The target is an ArsR family transcriptional regulator from Halobacteria.

Target sequence: MSASDAEAVNDDPSIDRWERVRDLPPSAKLVAKVLEYEETLSQSELAEETLLPPRTVRYALTRLEEADAVESRFSFTDARKRLYTLAL

Starting nanobody, numbered sequentially along the chain: QVQLQESGGGSVQAGGSLKLSCAASGRPISELVIGWFRQAPGQDREFVATIFLGDFPFYADSVKGRFTISRDNAKNTGYLQMNSLKPEDTAVYYCAARLRRRTAPDGNSRYWGQGTQVTVSS

Folding the sequences together gives this model.
Amino acid sequence: MSASDAEAVNDDPSIDRWERVRDLPPSAKLVAKVLEYEETLSQSELAEETLLPPRTVRYALTRLEEADAVESRFSFTDARKRLYTLAL
Amino acid sequence: QVQLQESGGGSVQAGGSLKLSCAASGRPISELVIGWFRQAPGQDREFVATIFLGDFPFYADSVKGRFTISRDNAKNTGYLQMNSLKPEDTAVYYCAARLRRRTAPDGNSRYWGQGTQVTVSS
């Protein structure tokens, strides 16, 4: 990784983490906020907590994954269920 | 328990405005996620808008720019301001509320109002 001073590969993790969602659509910001609050949730649980349509949550999660703002793992108790956690 | 009562529906000409209210009781509205849904005859209930804790709103594409969801914690009431109304906005509008998962351990924490009719004439 280049260590150039370009726009601050700014090494303050707290600032970088929230900057990664700054320009994302409102649905992604909402989902990130919910994960900050609830820690770890599935897609269906996110839809329940927000009252959002499931497709809106899925889109939001895709955008968050592309920005490295969330991470996911499969649930130990239900292998078809992905759990999302804020990675900021 | 949360109870929700909608009001503010009625008939309006296309291009007009209405403001719906959703009076909450049983819990402070500051603890609730508030949403609005609508259902036209013969159709499934459709998402309109939600506002999450800390005043984070989101809107369906069909209403974006025309509708504004809000709440007034002092009056324990949520609102849906509807501008530039179209005949296709005609529906029964329902307020919904959601408690945080931690607060509702029984797994069912979504509450509905009885609905208020909105009719938009061309």

Every structure and binding effect here is computed rather than measured.

The first step is R98K, and the predicted verdict is beneficial. In the binder's CDR3, arginine lies against target E48, E49 and L51, forming a salt bridge with E49. Lysine keeps all that and drops a hydrogen bond to the E48 backbone, so the contacts don't explain the gain. This variant becomes the incumbent.

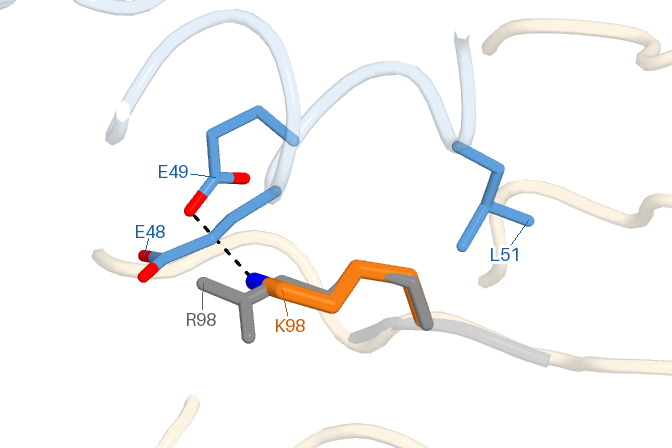
R98K beside target E48, E49 and L51, with the old side chain gray, the new one orange and target residues blue. Each close-up shows one of several predicted models, with close polar atoms joined by dashes; a bond that most other predictions lack is treated as absent in the text.

Next comes V33F/I34M/F58S/R102K, a large predicted regression from the incumbent. Beforehand, binder V33 meets target T50 and L51, I34 grazes L51, F58 covers P26, S27, L52 and T56, and R102 pairs with E38. The variant cannot be placed reliably on the target, and no single substitution can be blamed.

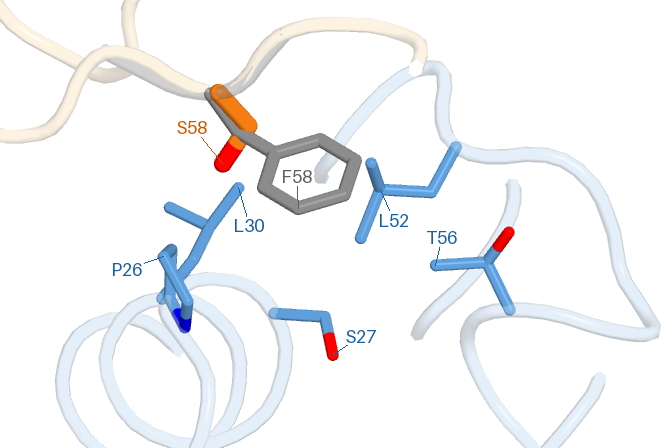
F58S, overlaid on the earlier design's pose, near target P26, S27, L30, L52 and T56.

V33T is worth a look because it impairs predicted binding. This CDR1 valine rests against target T50 and L51. Threonine keeps L51 and hydrogen bonds to the E49 backbone, but loses T50. The new bond may not repay the lost nonpolar contact in this background, and valine stays.

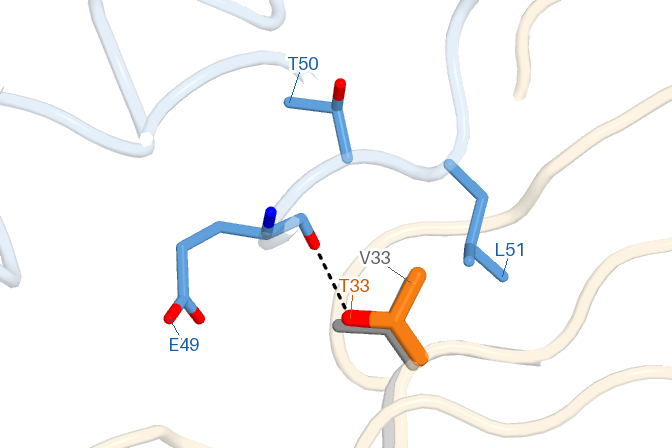
V33T beside target E49, T50 and L51.

Computationally, the binder carrying F52V binds comparably to the incumbent. The CDR2 phenylalanine spans L30, K33, V34 and Y37 on a target helix, whereas valine reaches only L30. The ring's broad coverage apparently adds little, but the substitution is not kept.

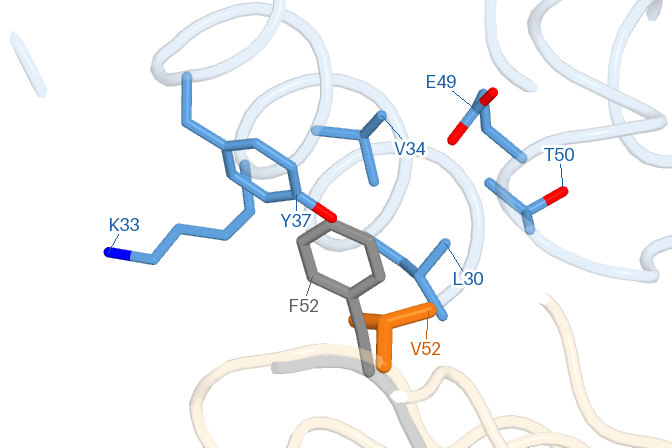
F52V with target L30, K33, V34 and Y37.

Variant F58W comes out as sharply lowering predicted affinity. Either ring at this CDR2 position contacts target P26, S27, L52 and T56, but with tryptophan, binder F52 loses target K33. The larger indole may crowd the site and shift the loop.

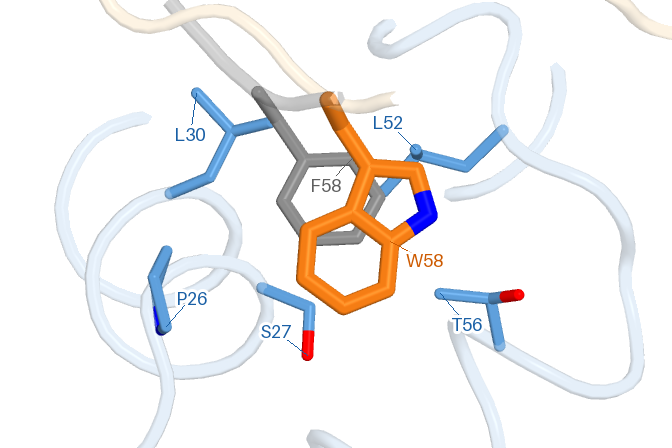
F58W among target P26, S27, L30, L52 and T56.

Given R100P, the binder is expected to bind better. This CDR3 position trades a salt bridge with target E38 for proline's contact with Y37. Binder R101 and R102 both gain backbone hydrogen bonds to target E38, and R102 settles against Y37 while losing its own E38 salt bridge. Proline restricts the backbone, so it plausibly holds the loop in a shape that suits these bonds. R100P joins R98K in the incumbent.

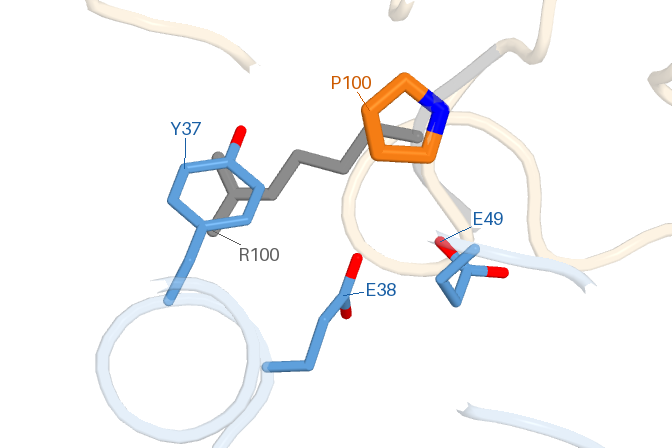
R100P with target Y37, E38 and E49.

For T103L, the computed verdict is inconsequential. Both side chains only brush target Y37 from CDR3, so the extra hydrophobic bulk seems to find nothing to fill. Threonine stays.

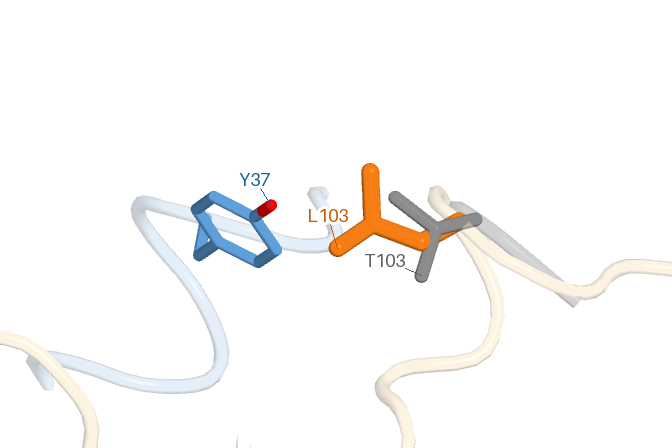
T103L near target Y37.

The next step, L53G, is a steep predicted regression. The CDR2 leucine leans on target Y37, while glycine makes no lasting contact. Removing the side chain sacrifices nonpolar surface and probably loosens the loop as well.

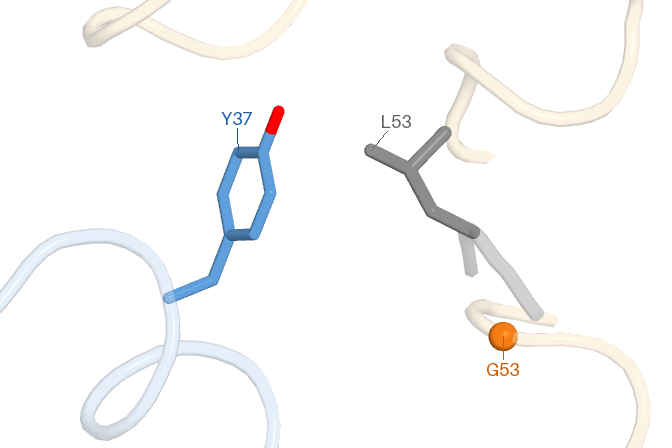
L53G beside target Y37.

A104S deserves a look because it leaves modelled binding where it is. Neither alanine nor serine at this CDR3 position consistently reaches the target, which likely explains why the added hydroxyl matters so little. The incumbent stands.

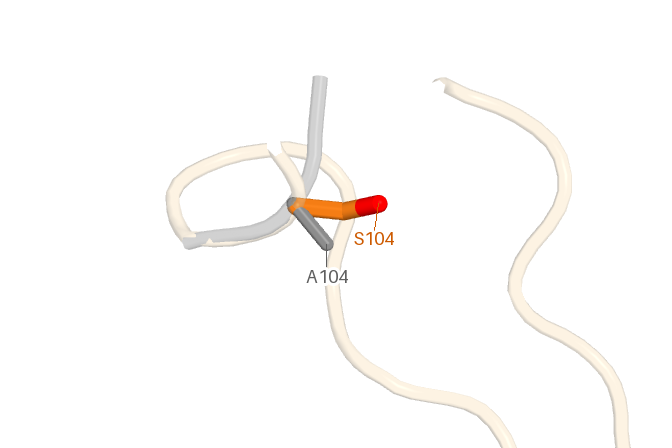
A104S, with no target residue close enough to be drawn.

In the computation, the binder carrying V33S binds far less favorably than the incumbent. Valine sits against target L51, whereas serine only skims E49 and L51. Together with the milder loss from threonine, this suggests that the target leucine needs a branched partner with some nonpolar surface.

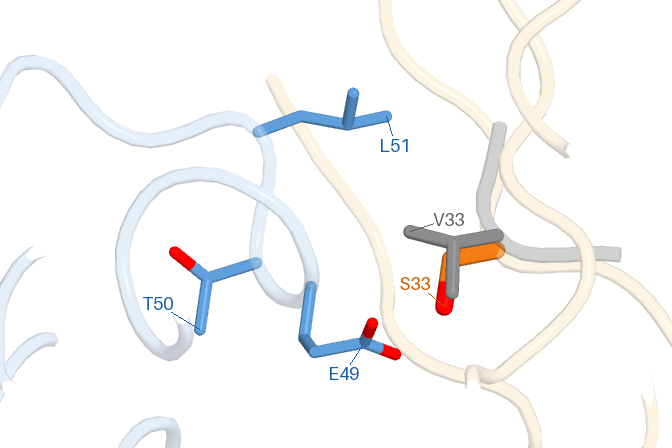
V33S beside target E49, T50 and L51.

Variant I34W/L53W/F56M/R101N is predicted to be strongly affinity-lowering. In the incumbent, I34 grazes target L51, L53 meets Y37, and F56 meets K33. Binder R101 forms a salt bridge with target E45 and backbone hydrogen bonds to E38 and E49. No dependable binding geometry emerges for the variant. The two tryptophans may be too bulky, but this step cannot separate their effects from the others.

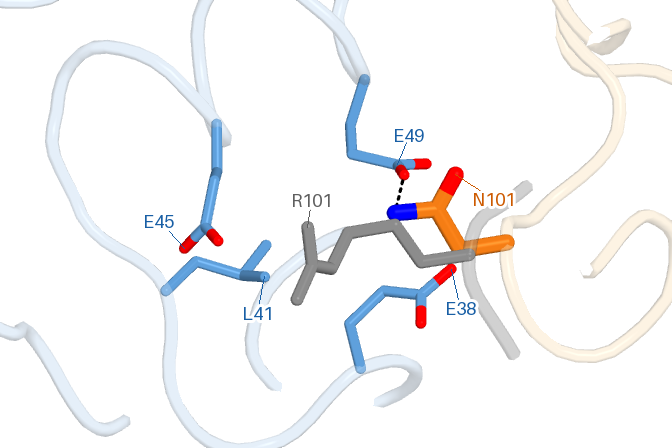
R101N with target E38, L41, E45 and E49.

If the binder is given F52V/L53I/P57T/F58A, it is predicted to bind better. Within CDR2, V52 keeps target L30 and V34 but gives up K33 and Y37. Binder I53 leaves target Y37 for a glancing contact with K33, and T57 brushes P26 and L30, where proline had no stable contact. Binder A58 retains only target S27 from the phenylalanine's patch. Elsewhere, binder V33 regains target T50, a contact absent from the incumbent.

A slimmer CDR2 may let the binder seat better, although no individual substitution can take the credit, and F52V alone was neutral earlier. All four are carried forward.

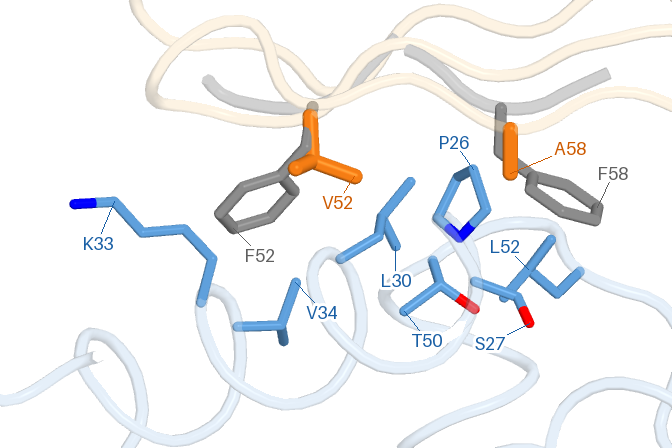
F52V and F58A with target P26, S27, L30, K33, V34 and L52.

On F56Y, the predicted verdict is neutral. Both rings lie against target K29, L30 and K33, where leucine and the lysines' hydrocarbon stems offer a nonpolar surface. The hydroxyl adds no evident interaction, and phenylalanine stays in CDR2.

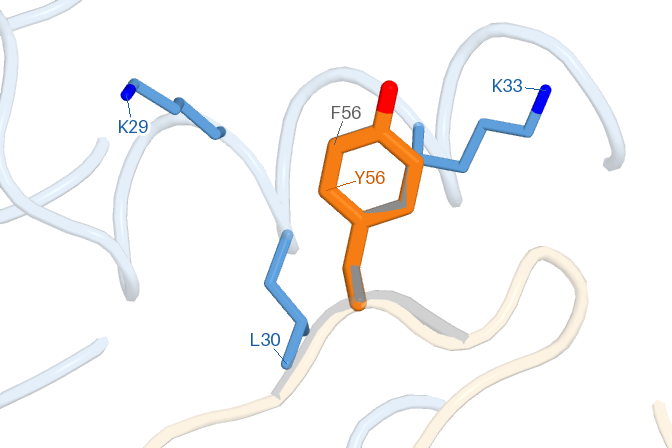
F56Y against target K29, L30 and K33.

Then comes T50D, a large computed regression. The binder's T50, in CDR2, hydrogen bonds to the backbone of the target's own T50 and touches target L52. With aspartate, the complex cannot be modelled with confidence. A likely reason is the cost of burying a negative charge beside a leucine, especially as aspartate cannot donate a hydrogen bond the way threonine can.

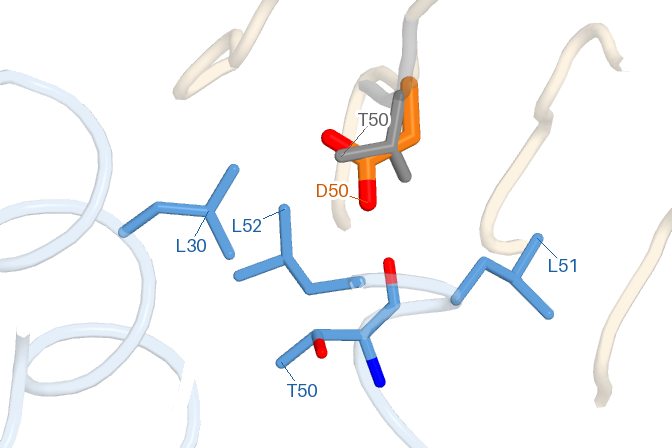
Binder T50D, overlaid on the earlier design's pose, near target L30, T50, L51 and L52.

V33S/F56D/R101N/R102N is worth a look because it severely impairs predicted binding. Binder S33 loses valine's snug fit against target T50 and L51, and D56 keeps L30 but loses K29 and K33. The asparagines preserve the CDR3 backbone hydrogen bonds but forfeit salt bridges to target E45 and E39. Binder A58 also loses target S27, and new contacts, including binder I53 with target Y37, do not compensate. V33S was very damaging alone, so this result need not mean that the arginines are essential.

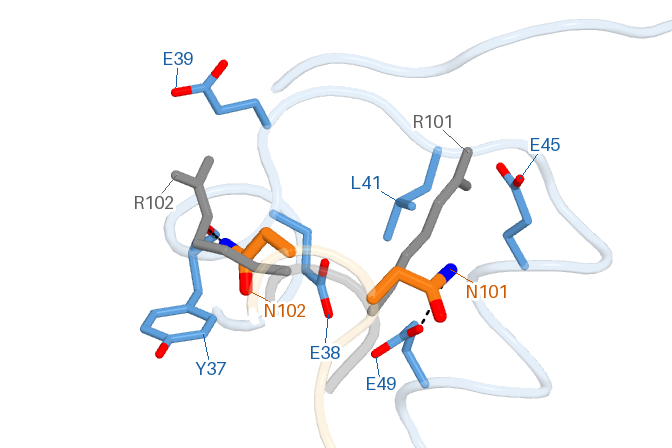
R101N and R102N with target Y37, E38, E39, E45 and E49.

Computationally, the binder carrying V33T binds comparably to the current incumbent. This time threonine holds both target T50 and L51, just as valine does. Its earlier penalty came with the loss of target T50, so tolerance seems to depend on the surrounding design. Valine is retained.

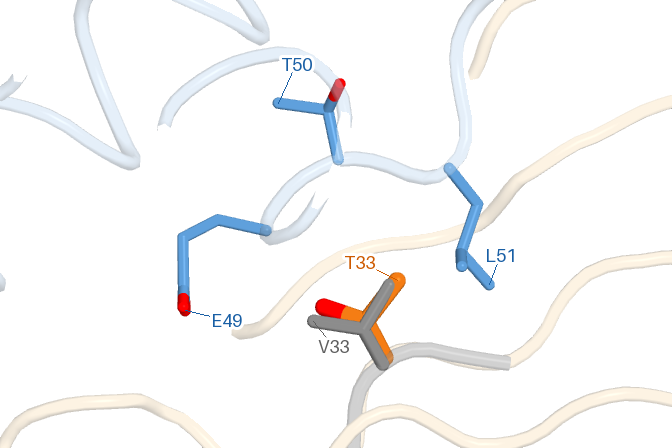
V33T in the updated binder, beside target E49, T50 and L51.

Variant R101V is modelled as affinity-preserving. Valine loses the salt bridge with target E45 and the contact with L41, but rests against E49 and keeps the backbone hydrogen bonds to E38 and E49. Meanwhile, binder I53 reaches target Y37 and binder R110 pairs with target E48. The backbone may matter most here, or the new contacts may offset the loss. The substitution is not adopted.

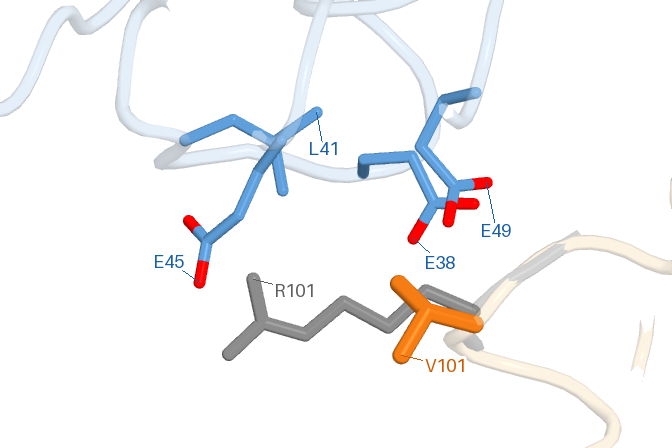
R101V with target E38, L41, E45 and E49.

The best design overall is F52V/L53I/P57T/F58A/R98K/R100P, which has a confidently modelled interface and is predicted to bind far better than the starting nanobody.

Final sequence: QVQLQESGGGSVQAGGSLKLSCAASGRPISELVIGWFRQAPGQDREFVATIVIGDFTAYADSVKGRFTISRDNAKNTGYLQMNSLKPEDTAVYYCAAKLPRRTAPDGNSRYWGQGTQVTVSS

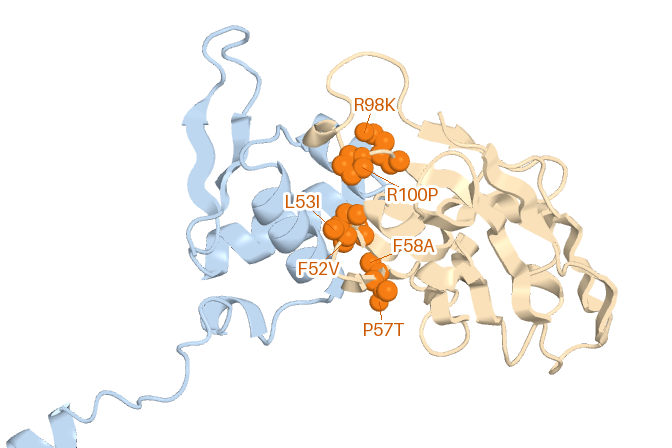
The final complex, with the target pale blue, the binder pale orange and side chains that differ from the start as orange spheres.

For this target, the predictions favor a largely nonpolar surface around its T50, L51, L52 and P53, supplied by binder V33, T50 and the framework residues F37 and F47. Binder position 33 suits a compact, branched side chain, and position 50 suits a neutral hydrogen bonder such as threonine. Against the target helix bearing L30 and K33, they favor an aromatic ring at binder position 56 within the slimmer combination of V52, I53, T57 and A58.

In CDR3, they favor lysine at 98 beside target E49, proline at 100 against target Y37, and backbone hydrogen bonds from 101 and 102 to target E38, while some salt bridges appear expendable. The binder substitutions they argue against most clearly are serine at 33, aspartate at 50, glycine at 53 and tryptophan at 58.